# Designing an antibody Fv against a Sphingomonas phasin domain-containing protein

The target is a phasin domain-containing protein from Sphingomonas: MTDDRNDMGRAAADAAQNATDRMRASGQHMLESGSTISTKILDQVESNTQEAFAAMRAAAQAKDLSQVMQIQSDYLRTQGQRSMEQAREIGQLIMQFGRASVSPGGGSDAA

The starting Fv, numbered sequentially along each chain: VH: QVQLLESGAELARPGASVKLSCKASGYTFTNYDMQWVRQRPGQGLEWIGAIDPSSGSTRYSQKFKGKATLTADTSSSTASMQLSSLASEDSAVYYCARIQSRRSYWGQGTSVTVSS VL: DIQMTQSPSSLSASLGGKVTITCKANQDDDLLIAWYQHKPGKGPRLLIYYNTFLASGISSRFSGSGSGRDYSFSISNLEPEDAATYYCLQKQNDLITFGGGTKLEIK

All structures and outcomes here come from computed predictions, not from measured binding.

## The light-chain loops

If L:Phe53→Tyr is made in CDR-L2, the binder is predicted to bind the target worse. (H: and L: mark the binder's heavy and light chains; target residues have no prefix.) Neither version settles into a reliable pose, so contacts cannot explain the cost of the added hydroxyl. The starting design remains the parent sequence, the running best on which each mutant is built.

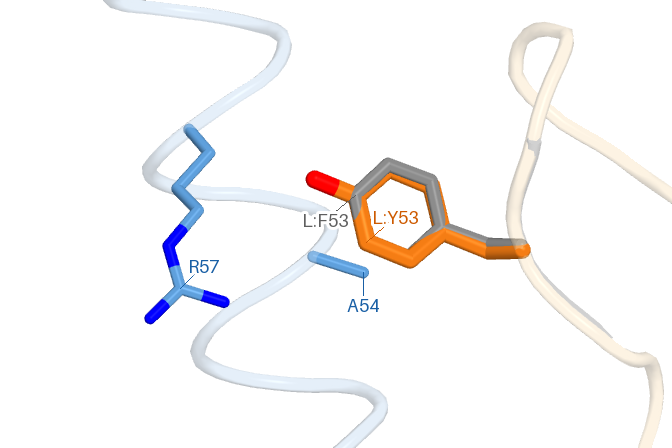
L:Phe53→Tyr near Ala54 and Arg57, with the old binder laid onto the new pose, the old side chain gray, the new one orange and target residues blue. In every panel, a dashed line is a polar contact in that particular model; the text counts only contacts that most of the models share.

According to the structural model, L:Asp30→Asn in CDR-L1 increases binding to the target. A defined pose appears, with L:Asn30 resting against Lys63 and making a backbone hydrogen bond to Gln67. The amide keeps aspartate's shape without its charge, which probably suits a loop that also holds Asp64. This mutant becomes the parent sequence.

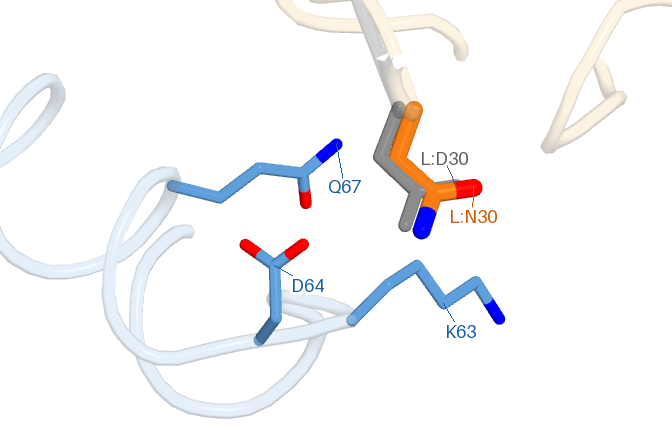
L:Asp30→Asn beside Lys63, Asp64 and Gln67, with the old binder laid onto the new pose.

## The heavy-chain loops and their light-chain neighbors

If this binder is edited by H:Asn31→Phe + H:Asp52→Tyr + L:Gln92→Arg, it is expected to bind more strongly. In CDR-H1, H:Phe31 keeps the backbone hydrogen bond to Gln81 and adds packing against Met84 and Glu85. Position H:52 has no stable contact either way, and L:92 still only grazes Gln70. Elsewhere, L:Asn30 leaves Lys63 and L:Thr52 loses a hydrogen bond to Gln61. The ring's extra packing is a plausible cause, though it is not isolated. All three substitutions carry forward.

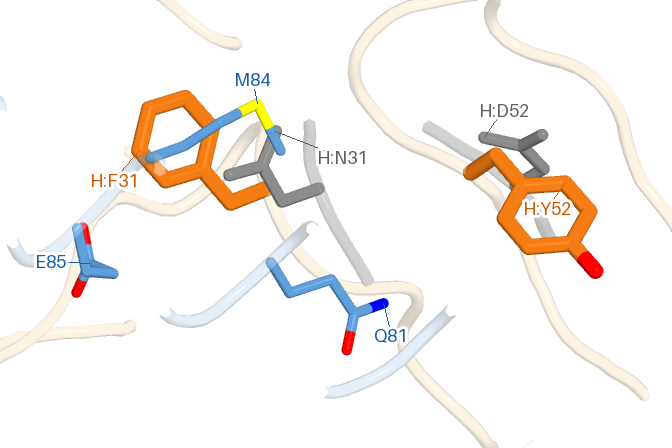
H:Asn31→Phe and H:Asp52→Tyr, shown with Gln81, Met84 and Glu85.

With H:Ser101→Asp + L:Tyr49→Glu + L:Tyr50→Pro, predicted binding is far worse, and no dependable pose remains. In the parent sequence, H:Ser101 in CDR-H3 and L:Tyr50 in CDR-L2 both hydrogen-bond to Asp74. L:Tyr50 also lies against Ala58 and Ile71, while framework L:Tyr49 brushes Ala54. Putting a carboxylate beside Asp74 and replacing a well-packed ring with proline could each do harm.

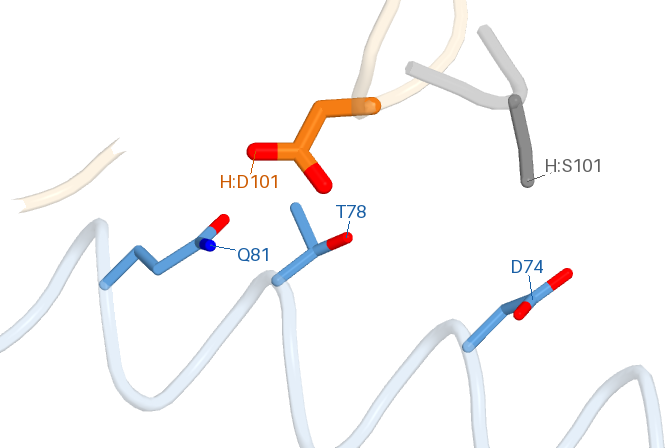
H:Ser101→Asp near Asp74, Thr78 and Gln81, with the mutant laid onto the earlier pose.

The model has H:Arg103→His decreasing binding. This CDR-H3 residue's salt bridge to Glu51 becomes a hydrogen bond, as fits a shorter, mostly neutral side chain. CDR-H1 also rearranges: H:Thr28 trades its hydrogen bonds to Glu85 and Arg88 for one to Glu89, while H:Thr30 gains packing on Glu85 and H:Phe31 on Arg82. Those additions apparently do not compensate.

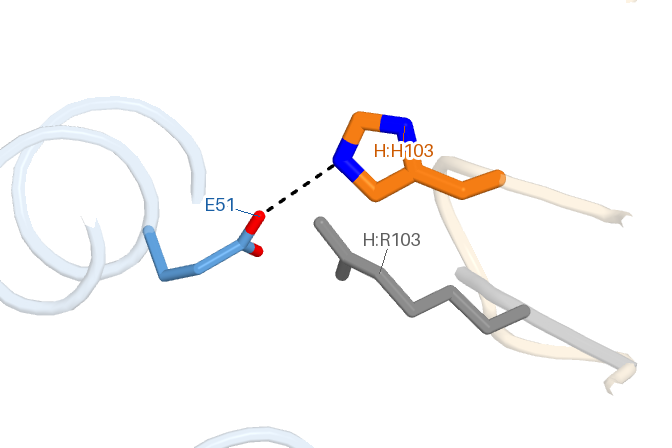
H:Arg103→His next to Glu51.

Edited by H:Phe31→Asp + H:Arg102→Val, the binder is predicted to bind about as strongly, but in a different pose. H:Asp31 leaves the Met84 patch, hydrogen-bonds to Ser47, Gln86 and, through its backbone, Arg82, and sits near the like-charged Glu89. In CDR-H3, H:Val102 gives up arginine's salt bridge to Glu51 and only skims Ala54. Because the pose changes, this tie says little about whether the old contacts are dispensable. The parent sequence stays.

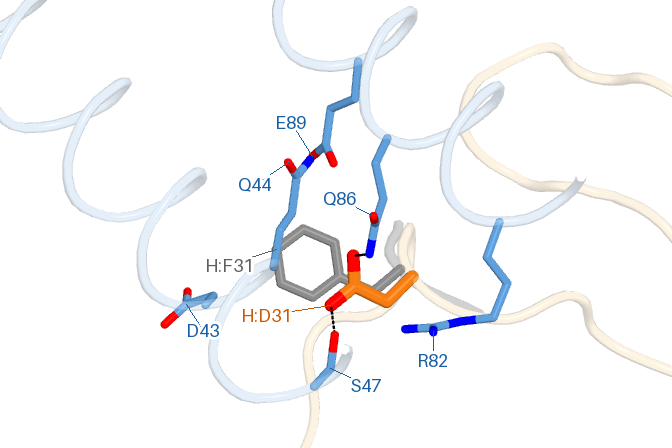
H:Phe31→Asp among Ser47, Arg82, Gln86 and Glu89, with the old binder laid onto the new pose.

If H:Thr28→Ser + H:Ser101→Asn is made, the binder is expected to bind worse. In CDR-H1, H:Thr28 hydrogen-bonds to Glu85 and Arg88 and packs against the latter, whereas serine merely leans on Glu85. H:Asn101 loses the Asp74 hydrogen bond, only brushing Asp74 and Thr78. The pose shifts, and H:Gln100 loses its bond to Gln81. Both substitutions look conservative, but these polar contacts may need a precise fit.

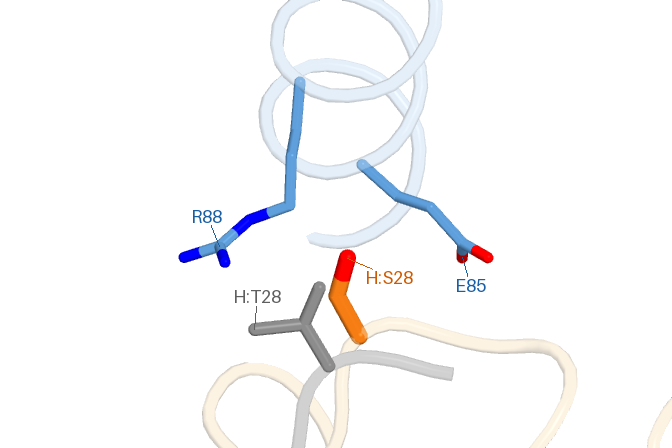
H:Thr28→Ser beside Glu85 and Arg88.

According to the model, H:Gln100→Glu + L:Thr52→Glu increases binding. H:Glu100 in CDR-H3 gives up the hydrogen bond to Gln81 and keeps only glancing contact with it and Thr78. L:Glu52 in CDR-L2 packs against Gln61, which threonine hardly reached. A salt bridge also appears between the unchanged L:Asp94 and Arg77, so the benefit may be partly indirect. Both substitutions join the parent sequence.

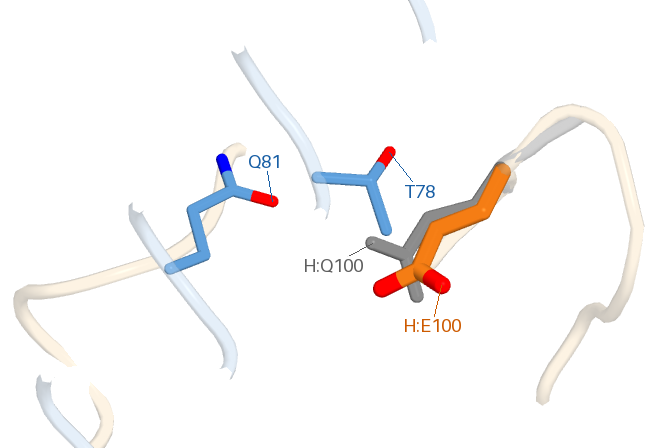
H:Gln100→Glu near Thr78 and Gln81.

## CDR-L1 and the light-chain framework

If the binder is edited by L:Asn30→Gly + L:Tyr49→Asp, it is predicted to bind far less strongly, with no reliable pose. By now L:Asn30 hydrogen-bonds to Asp64 and, through its backbone, Gln67, and packs against both. Glycine removes that side chain and may loosen the loop. L:Tyr49 only brushes Ala54, yet both mutants with an acid there lose the pose. It may support neighboring loops, but it is never changed alone.

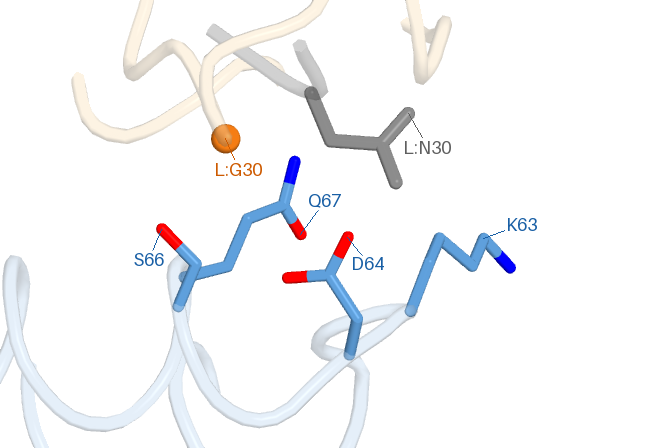
L:Asn30→Gly beside Lys63, Asp64, Ser66 and Gln67.

## The heavy-chain loops, from periphery to contact surface

With H:Phe29→Leu + H:Ser57→Gly, the binder is predicted to bind better. Neither position, in CDR-H1 and CDR-H2 respectively, makes lasting contact with the target before or after. Nearby, H:Phe31 gains packing on Arg88 and loses its backbone bond to Gln81. A change in how the loops sit is possible, but direct contacts do not explain the gain. This mutant is the new parent sequence.

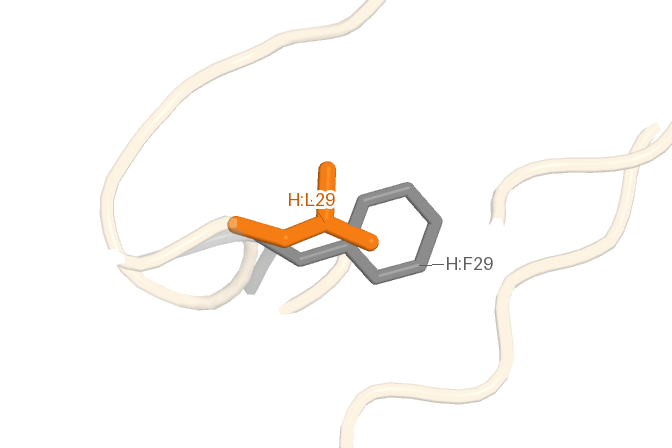
H:Phe29→Leu, with no target residue close enough to be drawn.

In the structural model, H:Arg102→Tyr sharply decreases binding and leaves no trustworthy pose. The arginine lies along Glu51 and Ala54 and forms a salt bridge with Glu51. Tyrosine offers bulk but neither the charge nor the flexibility. As a single substitution, this is good evidence that arginine matters in this pose.

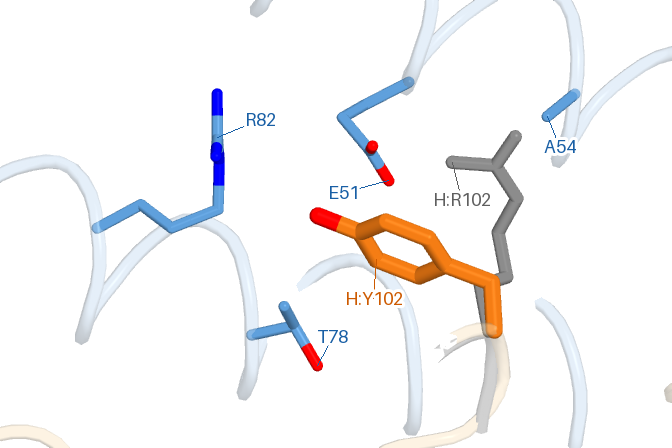
H:Arg102→Tyr near Glu51, Ala54, Thr78 and Arg82, with the mutant laid onto the earlier pose.

Edited by H:Tyr27→His + H:Arg102→Val, the binder is expected to bind less strongly. Position H:27 in CDR-H1 grazes Glu85 either way, while valine loses the salt bridge and Ala54 packing, only just reaching Glu51. H:Phe31 regains its Gln81 bond and H:Ser101 packs against Asp74, but L:Asn30 loses packing on Asp64. The missing salt bridge is the likeliest cause; the earlier valine mutant tied in a different pose.

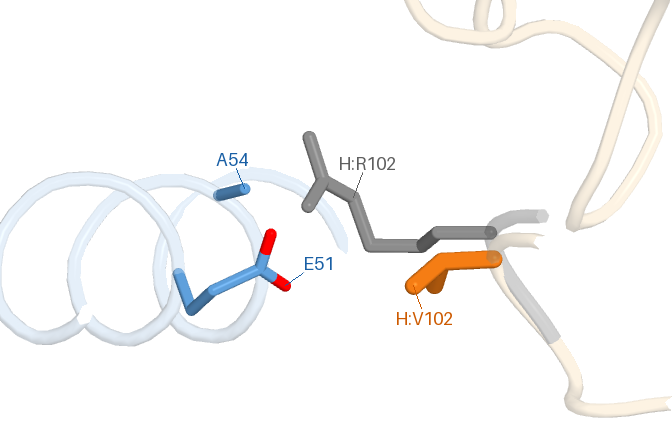
H:Arg102→Val beside Glu51 and Ala54.

## Both chains along the target's helices

If L:Glu52→Asn + L:Lys91→Asn is made, predicted binding is about the same. L:Asn52 turns what is now a faint contact with Gln61 into a hydrogen bond. In CDR-L3, L:Asn91 bonds to Gln70 through its side chain, where lysine used its backbone. L:Arg92 also bonds to Gln70 and H:Ser101 packs against Asp74, while L:Leu31 loses a backbone bond to Gln67. Exposed hydrogen bonds compete with water, which may be why the additions bring no clear gain. The parent sequence is kept.

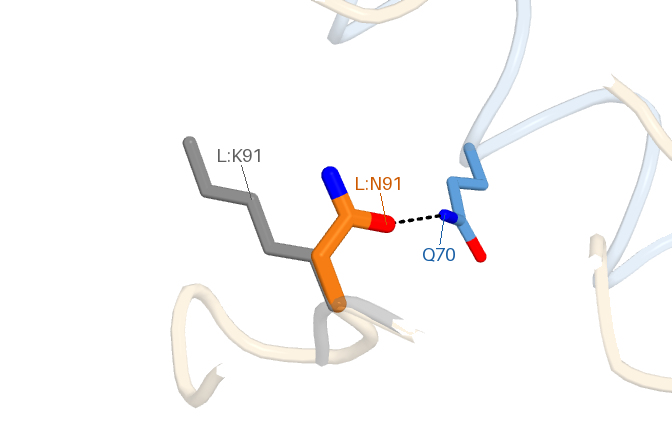
L:Lys91→Asn next to Gln70.

According to the model, H:Phe31→Ile + L:Asn30→Asp + L:Arg92→Asn decreases binding. Isoleucine packs against Gln81, Met84 and Glu85 and makes the backbone bond to Gln81, but misses Arg88. L:Asp30 still touches Gln67, yet loses asparagine's hydrogen bonds and puts a negative charge beside Asp64. L:Asn92 drops the marginal Gln70 contact. Repulsion from Asp64 is a reasonable suspect, since the opposite change at L:30 helps on its own.

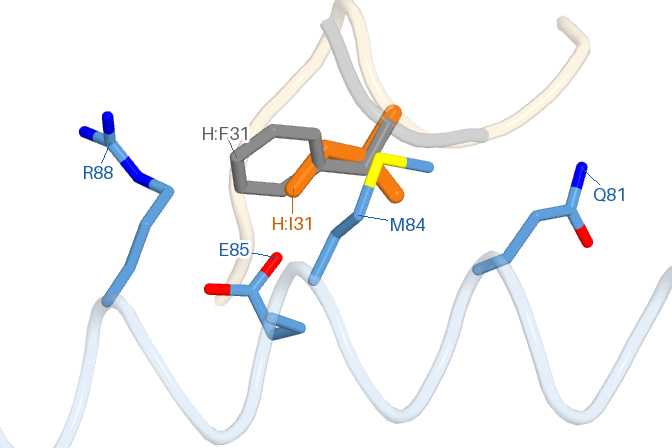
H:Phe31→Ile among Gln81, Met84, Glu85 and Arg88.

If the binder is edited by H:Phe31→Asp + H:Arg103→His + L:Arg92→Lys, it is predicted to bind less strongly. H:Asp31 gains a salt bridge to Arg88 and a backbone bond to Gln81, but loses the ring's packing. H:His103 escapes the like charge of Arg82, yet again reduces the Glu51 salt bridge to a hydrogen bond. L:Lys92 has no stable contact, and H:Thr28 loses a bond to Glu85. The histidine is already unfavorable alone, so aspartate's share is uncertain.

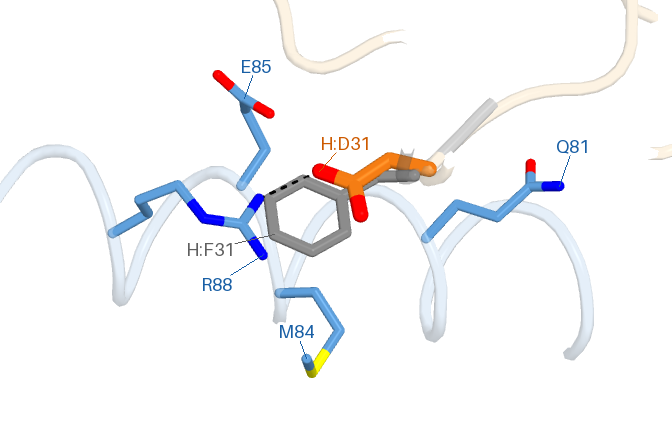
H:Phe31→Asp among Gln81, Met84, Glu85 and Arg88.

With H:Tyr32→Asn, the binder is expected to bind worse. This CDR-H1 tyrosine spans Gln81 and Glu85, one helical turn apart, whereas asparagine reaches only Gln81. The ring probably helps by covering the aliphatic parts of both polar side chains.

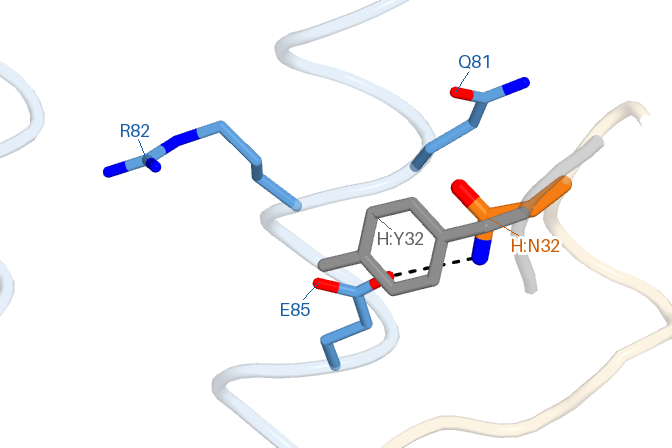
H:Tyr32→Asn near Gln81, Arg82 and Glu85.

The model shows H:Tyr27→Leu + H:Tyr52→Asn + L:Tyr50→Leu decreasing binding. Position H:27 still skims Glu85, and H:52 loses only a faint contact with Arg77. L:Leu50 cannot hydrogen-bond to Asp74, loses Ile71 and hardly reaches Ala58. Elsewhere, L:Arg92 gains a bond to Gln70 and L:Asn30 loses packing on Asp64. The contacts point toward L:50, where hydrophobicity alone seems insufficient, though the three substitutions are not separated.

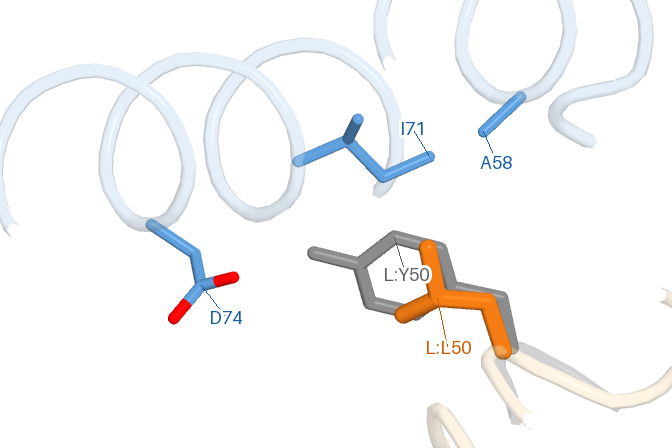
L:Tyr50→Leu beside Ala58, Ile71 and Asp74.

## What the target wants from a binder

The best design is the parent sequence obtained with H:Phe29→Leu + H:Ser57→Gly: VH: QVQLLESGAELARPGASVKLSCKASGYTLTFYDMQWVRQRPGQGLEWIGAIYPSSGGTRYSQKFKGKATLTADTSSSTASMQLSSLASEDSAVYYCARIESRRSYWGQGTSVTVSS VL: DIQMTQSPSSLSASLGGKVTITCKANQDDNLLIAWYQHKPGKGPRLLIYYNEFLASGISSRFSGSGSGRDYSFSISNLEPEDAATYYCLQKRNDLITFGGGTKLEIK

It also carries H:Asn31→Phe, H:Asp52→Tyr, H:Gln100→Glu, L:Asp30→Asn, L:Thr52→Glu and L:Gln92→Arg. It is predicted to bind far better than the starting design, with a confidently modelled interface.

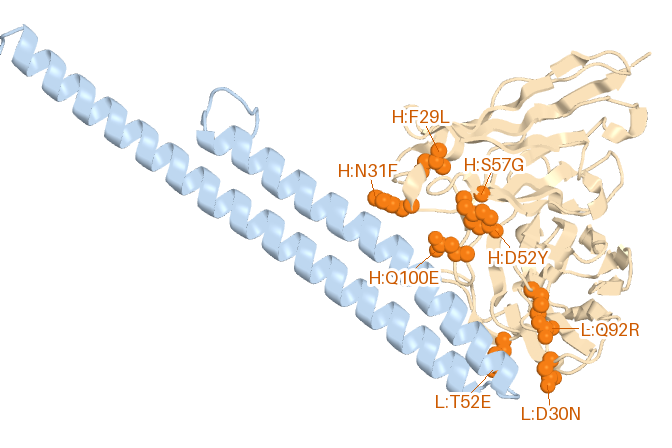
The final complex, with the target pale blue, the binder pale orange and side chains that differ from the start as orange spheres.

The predictions favor long, positive side chains facing Glu51, supplied by H:Arg102 and H:Arg103. Along the helix from Gln81 to Arg88, they favor aromatic packing by H:Phe31 and H:Tyr32, flanked by the hydrogen bonds of H:Thr28. Asp74 appears to want hydroxyl partners: the small H:Ser101, and L:Tyr50, whose ring also covers Ala58 and Ile71. Beside Asp64 and Gln67, the preferred residue is the neutral amide L:Asn30.

The modelled interface also uses H:Asp33 against Arg77 and Gln81, L:Leu32 against Gln67, Gln70 and Ile71, and framework L:Ser67 against Lys63, none of them varied here. L:Phe53 covers Ala58 and Gln61, while the backbones of L:Leu31 and L:Lys91 bond to Gln67 and Gln70.

The predictions argue against neutralizing the arginines at Glu51 or shrinking H:Tyr32. Less directly, from combined substitutions, they also disfavor replacing L:Tyr50, putting an acid at L:49, and placing carboxylates next to Asp64 or Asp74.